# An antibody Fv against the PUA domain of glutamate 5-kinase

The starting design is an antibody Fv that lays its long CDR-H3 loop along the PUA domain of *Streptococcus pneumoniae* glutamate 5-kinase. All structures and binding outcomes here come from computed models of the complex, not from measurement.

Target sequence: QGSIWVDKGAAEALSQHGKSLLLSGIVEAEGAFSYGDIVTVFDKESGKSLGKGRVQFGASALEDMLRSQKAKGVLIYRDDW

Starting design: VH: EVQLVESGGGLVQPGGSLRLSCAASGFDIYDYIIHWVRQAPGKGLEWVAYIRIEGYSKYYADSVKGRFTISADTSKNTAYLQMNSLRAEDTAVYYCARIEMVESDGYIADEYIAYWGQGTLVTVSS VL: DIQMTQSPSSLSASVGDRVTITCRASQSINDILAWYQQKPGKAPKLLIYSASKLQSGVPSRFSGSRSGTDFTLTISSLQPEDFATYYCQQDYKSPRTFGQGTKVEIK

Predicted structure:
């Protein structure tokens, strides 16, 4: 369905410490998904899957927010991994 | 100023029901996680439930699961704990509390309970 | 469920003493542990979050540390206002759980 690529700092925090993912840690988003869907999160640098989580924004809204550079918010709360 | 005010406690017979309210001021509860924590007389703290209104996530302690329901009404800026099938062991002071979240670069670095209400006493006795 | 084992359950100390309270998690909780102070008839008050970070307005005589799943609250020089019950809490995973508490009494 959907894929989210995150930067190195977010990847380490997610994989080793079980933290919530913020929009500011997202490098790239692909695929079609809606609010509440499960997506796969990848480390952009290594290409490895970090896990799956339920998103707080759909693909369209997320792309708009990332392009605006005004985007703030939690994409995946740690309780939703 | 951030405040949480609990109400709705009282004396109830076993098997009865009560609804507790947690009225919030100084912030919009939609943006936060609200916990209920209880303390039986002379005993320690016991987490009961939480609600994250954004995304509508709810979690319950096993001791209350199926009997208690946490909810919120954002138009009244209030969270609720509906307590059904009450038992003597549910006797406690009930606190509501707000989670603080500290952002870092790309992730939430810290989460903790920073704000507590004053508590409301629930007594379950025949 | 993650059990939090707190020790001691009570202690007596004099003003000026160094006081140490420990809390052990039954599994890894990373550093997602908080320490609370509670005085009779009052709601708990946050002292330490994320194992070692001091909450704003809390005196610097309070400190927290972590070694693996063992967590320590230290009061470097006990003051009369520190007479209270102290709780640790993990906020890592539901159900969130507290230690059973440590009552600090003045000798």
């Amino acid at each position: 369905q959907g894929s989210i690529w995150v930067d190195k700092g977010a990847a380490e925090a997610l994989s080793q410490h079980g933290k919530s993912l913020l929009l500011s840690g997202i490098v790239e988003a692909e695929g079609a998904f809606s609010y509440g869907d499960i997506v796969t999160v990848f480390d952009k640098e290594s290409g490895k899957s970090l896990g799956k989580g339920r998103v707080q924004f759909g693909a369209s809204a997320l792309e708009d927010m990332l392009r605006s550079q005004k985007a703030k918010g939690v994409l995946i709360y740690r309780d939703d991994w | 100023e951030v405040q949480l005010v609990e109400s709705g406690g009282g004396l109830v017979q076993p098997g009865g029901s009560l609804r507790l309210s947690c009225a919030a001021s100084g912030f919009d509860i939609y943006d936060y996680i609200i916990h209920w924590v209880r303390q039986a007389p002379g005993k320690g703290l016991e987490w009961v439930a939480y609600i994250r209104i954004e995304g509508y996530s709810k979690y319950y302690a096993d001791s209350v699961k199926g009997r208690f329901t946490i909810s919120a009404d954002t138009s009244k800026n209030t969270a609720y704990l509906q307590m059904n099938s009450l038992r003597a062991e549910d006797t406690a002071v009930y606190y509501c509390a707000r989670i603080e979240m500290v952002e870092s670069d790309g992730y939430i670095a810290d989460e903790y309970i920073a704000y507590w209400g004053q508590g409301t006493l629930v007594t379950v006795s025949s | 469920d993650i059990q939090m084992t707190q020790s001691p359950s009570s202690l007596s100390a004099s003003v000026g003493d160094r006081v140490t309270i420990t809390c052990r998690a039954s599994q890894s909780i990373n550093d997602i542990l908080a320490w609370y102070q509670q005085k009779p008839g009052k709601a708990p008050k946050l002292l330490i979050y994320s194992a070692s970070k001091l909450q704003s307005g809390v005196p610097s005589r309070f400190s927290g540390s972590r070694s693996g799943t063992d967590f320590t609250l230290t009061i470097s020089s006990l003051q009369p206002e520190d007479f209270a019950t102290y709780y640790c809490q993990q906020d890592y995973k539901s159900p969130r759980t507290f230690g059973q508490g440590t009552k600090v009494e003045i000798k």

Binder residues are marked HC (heavy chain) or LC (light chain), and unmarked residues belong to the target. Numbering is sequential along each chain.

In CDR-H3, HC Gly106 and HC Ile108 pair backbone to backbone with Leu22 and Ser20. Around this stretch, salt bridges join HC Arg52 to Asp80, HC Glu111 to Arg78, LC Arg96 to Asp79 and LC Asp31 to Lys19. Each round changes the parent sequence, meaning the best design so far, and is compared with it.

## CDR-H2 and the tip of CDR-H3

Round 1 combines HC Arg52Ser, HC Ser57Gly and LC Asn30Pro. The arginine rests on Tyr77 and pairs with Asp80, the serine grazes Asp80, and the asparagine hydrogen-bonds to the His17 backbone. The variant is a poorer predicted binder. HC Ser52 still meets Tyr77 and the proline lies against His17, but the salt bridge and the hydrogen bond from HC Glu54 to Tyr77 disappear. New contacts from HC Tyr56 and HC Tyr59 apparently fail to compensate.

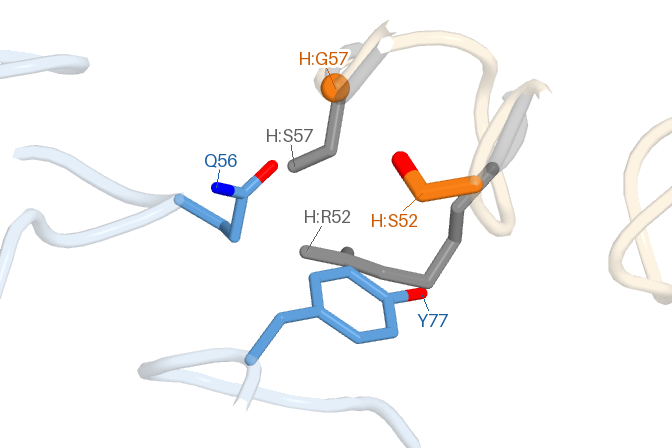
HC Arg52Ser and HC Ser57Gly near Gln56 and Tyr77, with the old binder laid onto the new pose, old side chains gray, new ones orange and target residues blue. These views use one predicted model apiece and draw its polar contacts as dashes; only those that persist from model to model count as bonds in the text.

Round 2 makes HC Gly106Phe, HC Ile108Gln and LC Asn30Thr, at residues bonded to the backbones of Leu22, Ser20 and His17, respectively. A poorer predicted binder results. The phenylalanine leans on Ser24, the glutamine moves to Ala13 and Lys19, and the threonine only skims His17. Losing the pairing with Ser20 may contribute.

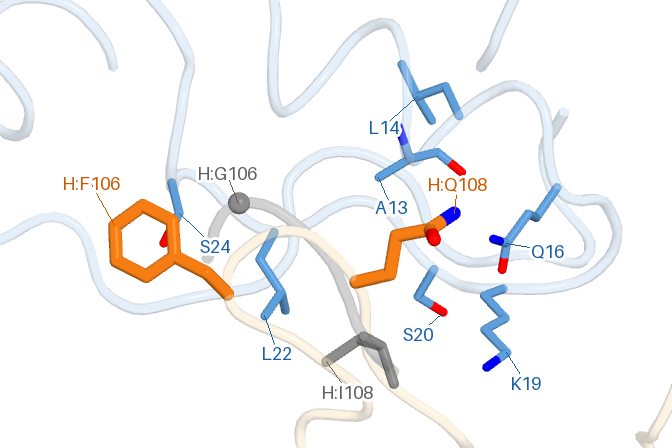
HC Ile108Gln and HC Gly106Phe with Ala13, Lys19, Ser20, Leu22 and Ser24.

In round 3, HC Glu54Trp replaces a hydrogen-bond partner of Tyr77, while HC Gly106Gln and HC Ile108Ser alter the residues paired with Leu22 and Ser20. This is a far poorer predicted binder. The model cannot place it reliably, so no particular contact can be blamed.

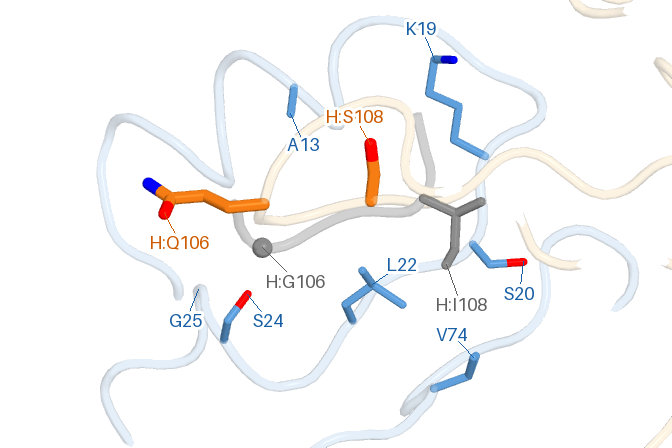
HC Ile108Ser and HC Gly106Gln near Ser20, Leu22 and Ser24.

Round 4 tries HC Tyr50Asp, HC Asp105Thr and HC Ile108His. The tyrosine hydrogen-bonds to Asp79, the aspartate brushes Ser24, and the isoleucine lies on Ser20 and Leu22. The variant is a much poorer predicted binder, with no dependable pose. A carboxylate near Asp79 and a polar ring in place of isoleucine are both plausible liabilities.

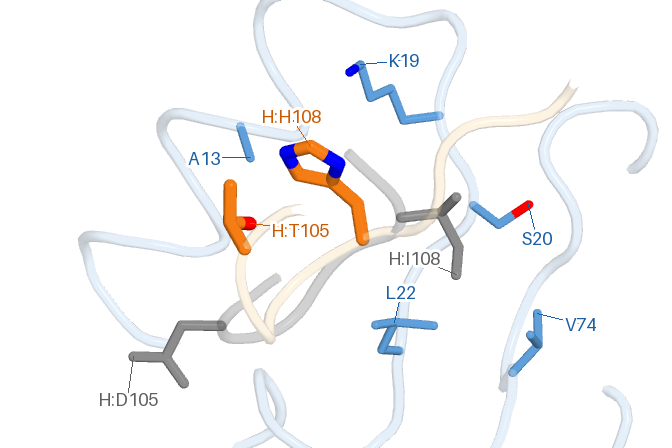
HC Ile108His and HC Asp105Thr with Lys19, Ser20 and Leu22.

Round 5 makes HC Ile108Val alone, trimming the side chain that covers Ser20 and Leu22. It gives a poorer predicted binder. Valine settles against Ala13, Leu14 and Lys19, and the backbone pairings with Ser20 and Leu22 are lost. In this version of the loop, isoleucine seems to help keep the backbones aligned.

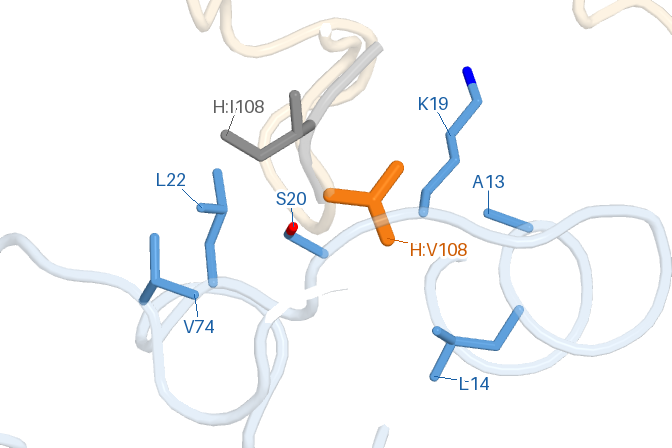
HC Ile108Val among Ala13, Leu14, Lys19, Ser20 and Leu22.

## CDR-H1 and the contacts around Leu22

Round 6 introduces HC Ile33Glu at a position with no lasting target contact. As a predicted binder it is about level with the parent sequence, which is retained. The glutamate finds no steady partner either. Elsewhere, gains at His17 and Asp79 may offset the lost contact between HC Met101 and Tyr77.

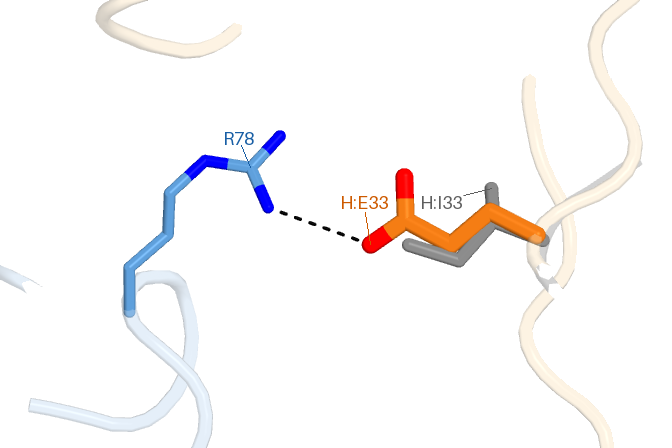
HC Ile33Glu shown with Arg78.

Round 7 brings together HC Tyr59Val, HC Asp105Ser and HC Gly106Ser. The tyrosine skims Asp79 and Asp80, the aspartate skims Ser24, and the glycine backbone bonds to Leu22 and Ser24. The outcome is a far poorer predicted binder whose placement is uncertain. The loop may need glycine's backbone freedom in this arrangement, though that change is not isolated.

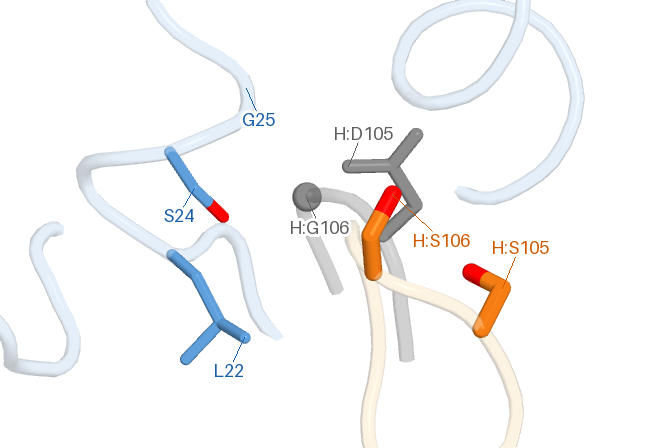
HC Gly106Ser and HC Asp105Ser near Leu22, Ser24 and Gly25, with the variant laid onto the earlier design's pose.

Round 8 combines HC Ile33Glu, HC Tyr107Gly and LC Asn30Asp. The isoleucine has no steady partner, the tyrosine rests on Ala13 and Lys19, and the asparagine bonds to His17. This is a better predicted binder and becomes the parent sequence.

The pose shifts. HC Gly107 takes over the Leu22 backbone pairing from HC Gly106, HC Glu33 forms a salt bridge with Arg78 despite nearby Asp79, and LC Asp30 meets Gln16. HC Met101 also reaches Val74, and HC Glu103 bonds to Ser24. Since HC Ile33Glu alone makes little difference, any benefit from it probably depends on the other changes, perhaps through a more flexible loop.

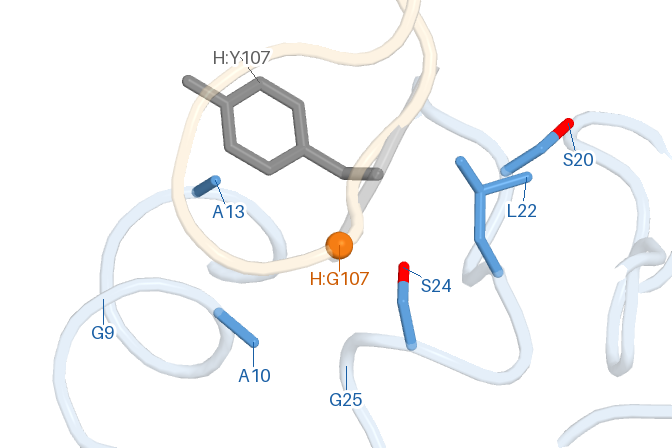
HC Tyr107Gly with Ala10, Ala13, Ser20, Leu22 and Ser24.

## The acidic patch at Asp79 and Asp80

Round 9 makes HC Tyr50Arg, HC Arg52Lys and HC Ser57Gly. The tyrosine bonds to Asp79, the arginine engages Tyr77 and Asp80 close to Arg54, and the serine grazes Arg54 and Asp80. The variant is a far poorer predicted binder. HC Arg50 and HC Lys52 form salt bridges with Asp79 and Asp80, yet HC Glu54 loses its bond to Tyr77 and LC Asp30 leaves Gln16. Matching charges locally appears insufficient when other contacts loosen.

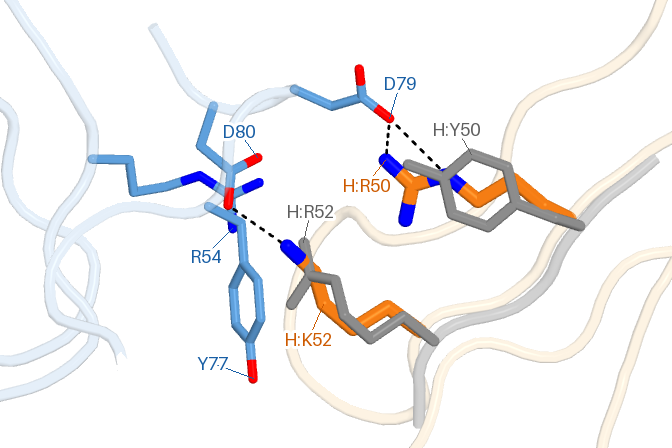
HC Arg52Lys and HC Tyr50Arg with Arg54, Tyr77, Asp79 and Asp80.

Round 10 joins HC Tyr50Arg with HC Tyr59Leu and LC Ser94Ala. Both tyrosines hydrogen-bond to Asp79, which the serine only brushes. The result is neither a better nor a poorer predicted binder, and is not kept. The arginine pairs with Asp79, perhaps replacing the lost hydrogen bonds, while the leucine lies against it and the alanine stays marginal. HC Tyr50Arg is thus unlikely to explain round 9 by itself.

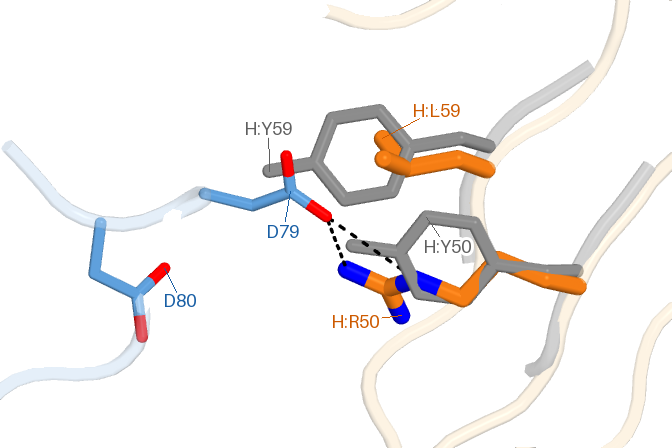
HC Tyr59Leu and HC Tyr50Arg beside Asp79 and Asp80.

## CDR-H3 and the helix around Ala10

Round 11 tries HC Ile99Ala, HC Gly107Ser and HC Ile108Gly. HC Ile99 grazes Arg78, the glycine pairs with Leu22, and HC Ile108 now nestles among Ala10, Ala13, Leu14, Lys19 and Leu21. A far poorer predicted binder emerges, without a reliable pose. Stripping the side chain from that largely nonpolar patch is a likely cost.

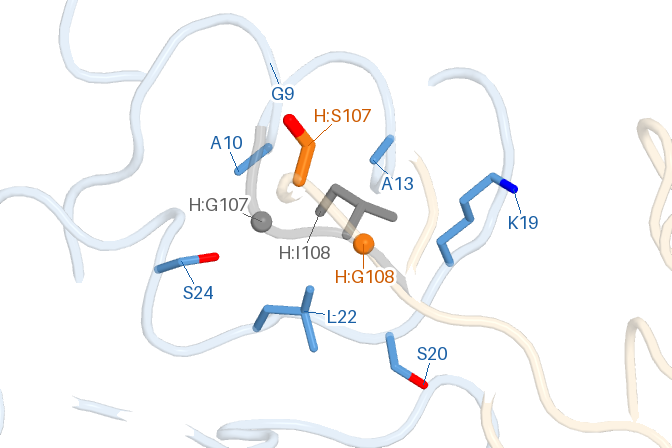
HC Ile108Gly and HC Gly107Ser near Ala10, Ala13, Lys19 and Leu22.

Round 12 makes HC Gly106Phe, HC Ile108Val and LC Tyr92Phe. The glycine lightly contacts Asp7, Ala10 and Gly25, the isoleucine fills the nonpolar patch, and the tyrosine lies on Gln16 and Gly18, bonding to the Gln16 backbone. The variant is a better predicted binder, and all three changes carry forward.

HC Phe106 covers Gly9 and Ala10, HC Val108 keeps the patch except for Leu21, and LC Phe92 retains its packing without the hydrogen bond. Small helix residues plausibly leave a surface suited to an aromatic ring. Both HC changes appear earlier in poorer predicted binders, which suggests that the shifted pose alters what these positions accept.

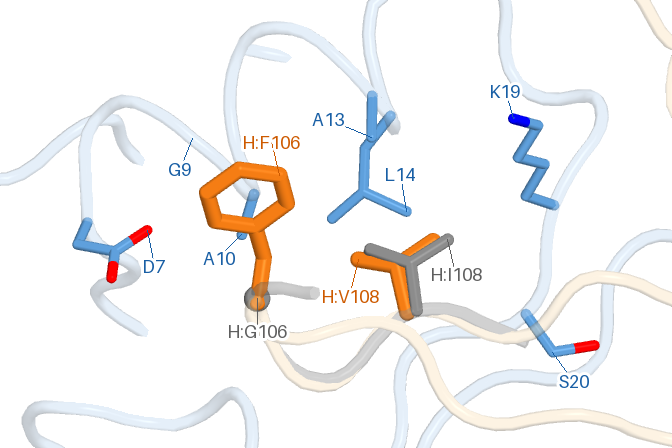
HC Ile108Val and HC Gly106Phe with Gly9, Ala10, Ala13, Leu14 and Lys19.

Round 13 introduces HC Ser104Asp, where serine has no persistent target contact. It yields a better predicted binder, which becomes the parent sequence. The aspartate merely grazes Ala13, so the contacts do not explain the gain.

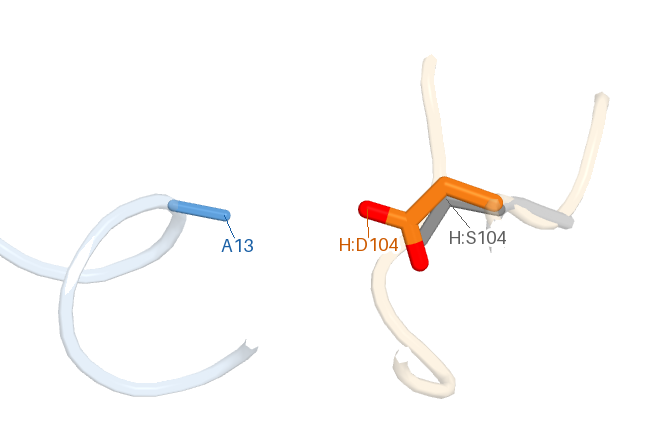
HC Ser104Asp shown with Ala13.

## The surfaces at Tyr77 and Ser20

Round 14 combines HC Arg52Met, HC Glu54Phe and LC Ser94Asn. The arginine lies on Tyr77 near Arg78, the glutamate bonds to Tyr77, and the serine brushes Asp79. This is a far poorer predicted binder. Methionine keeps the Tyr77 contact, phenylalanine spreads over Gln56, Phe57 and Tyr77, and asparagine remains peripheral. CDR-L1, however, loses contacts with Gln16 and its salt bridge to Lys19, suggesting that new packing on one side unseats the other.

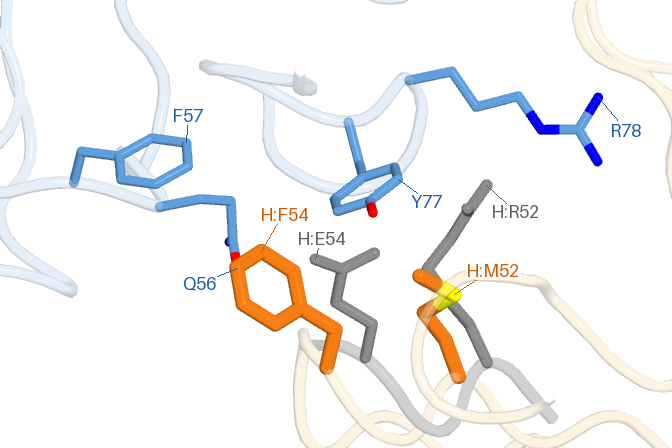
HC Glu54Phe and HC Arg52Met with Gln56, Phe57, Tyr77 and Arg78.

Round 15 makes HC Ile99Tyr, HC Phe106Gly and HC Ala109Ile. The isoleucine skims Arg78, the phenylalanine covers Gly9 and Ala10, and the alanine pairs with the Ser20 backbone while touching Leu22. The result is a much poorer predicted binder that cannot be placed with confidence. Lost helix packing and crowding beside Leu22 are possible causes.

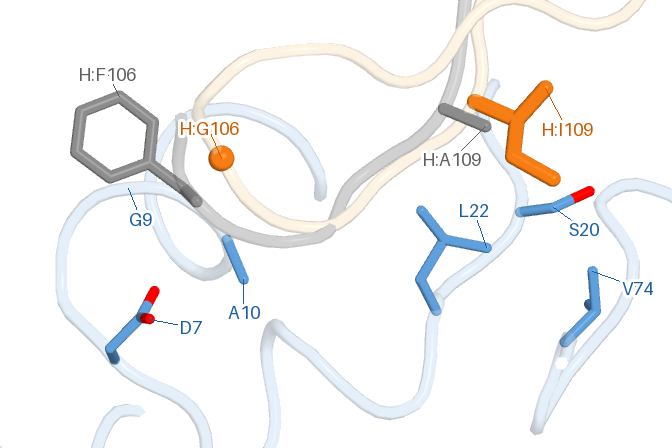
HC Ala109Ile and HC Phe106Gly near Gly9, Ala10, Ser20 and Leu22.

## The whole interface

The best design is that of round 13, a far better predicted binder than the start, with a confidently modelled interface. It carries HC Ile33Glu, HC Ser104Asp, HC Gly106Phe, HC Tyr107Gly, HC Ile108Val, LC Asn30Asp and LC Tyr92Phe.

Final design: VH: EVQLVESGGGLVQPGGSLRLSCAASGFDIYDYEIHWVRQAPGKGLEWVAYIRIEGYSKYYADSVKGRFTISADTSKNTAYLQMNSLRAEDTAVYYCARIEMVEDDFGVADEYIAYWGQGTLVTVSS VL: DIQMTQSPSSLSASVGDRVTITCRASQSIDDILAWYQQKPGKAPKLLIYSASKLQSGVPSRFSGSRSGTDFTLTISSLQPEDFATYYCQQDFKSPRTFGQGTKVEIK

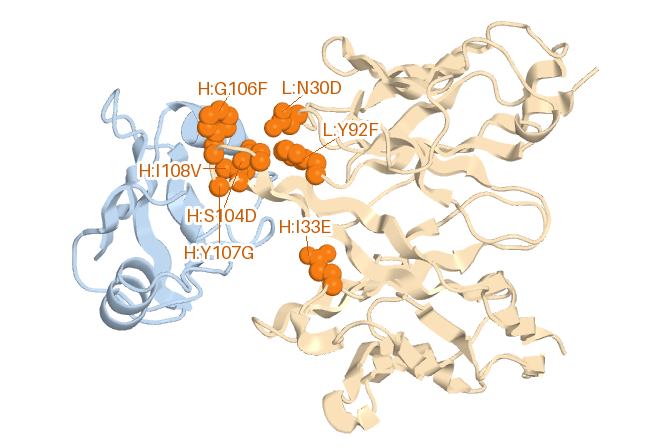
The final complex, with the target pale blue, the binder pale orange and side chains that differ from the start as orange spheres.

The predictions favor a CDR-H3 that pairs with the target backbone through small residues, HC Gly107 at Leu22 and HC Ala109 at Ser20. Alongside them, an aromatic ring at HC 106 and a branched aliphatic side chain at HC 108 cover the helix around Ala10. Aspartate is preferred to serine at HC 104, for unclear reasons.

Around this core, the favored design offers acids to Arg78 (HC Glu33, LC Asp91) and Lys19 (HC Asp110, LC Asp31). It meets Asp79 with a hydrogen-bond donor and a base (HC Tyr50, LC Arg96), and Tyr77 with HC Arg52 and HC Glu54.

The predictions disfavor polar residues or glycine at HC 108, added bulk at HC 109, and replacement of HC Arg52 or HC Glu54, although these warnings all rest on combined changes. They also favor judging each side chain in its current pose, since a change that costs in one arrangement can belong to a better predicted binder in another.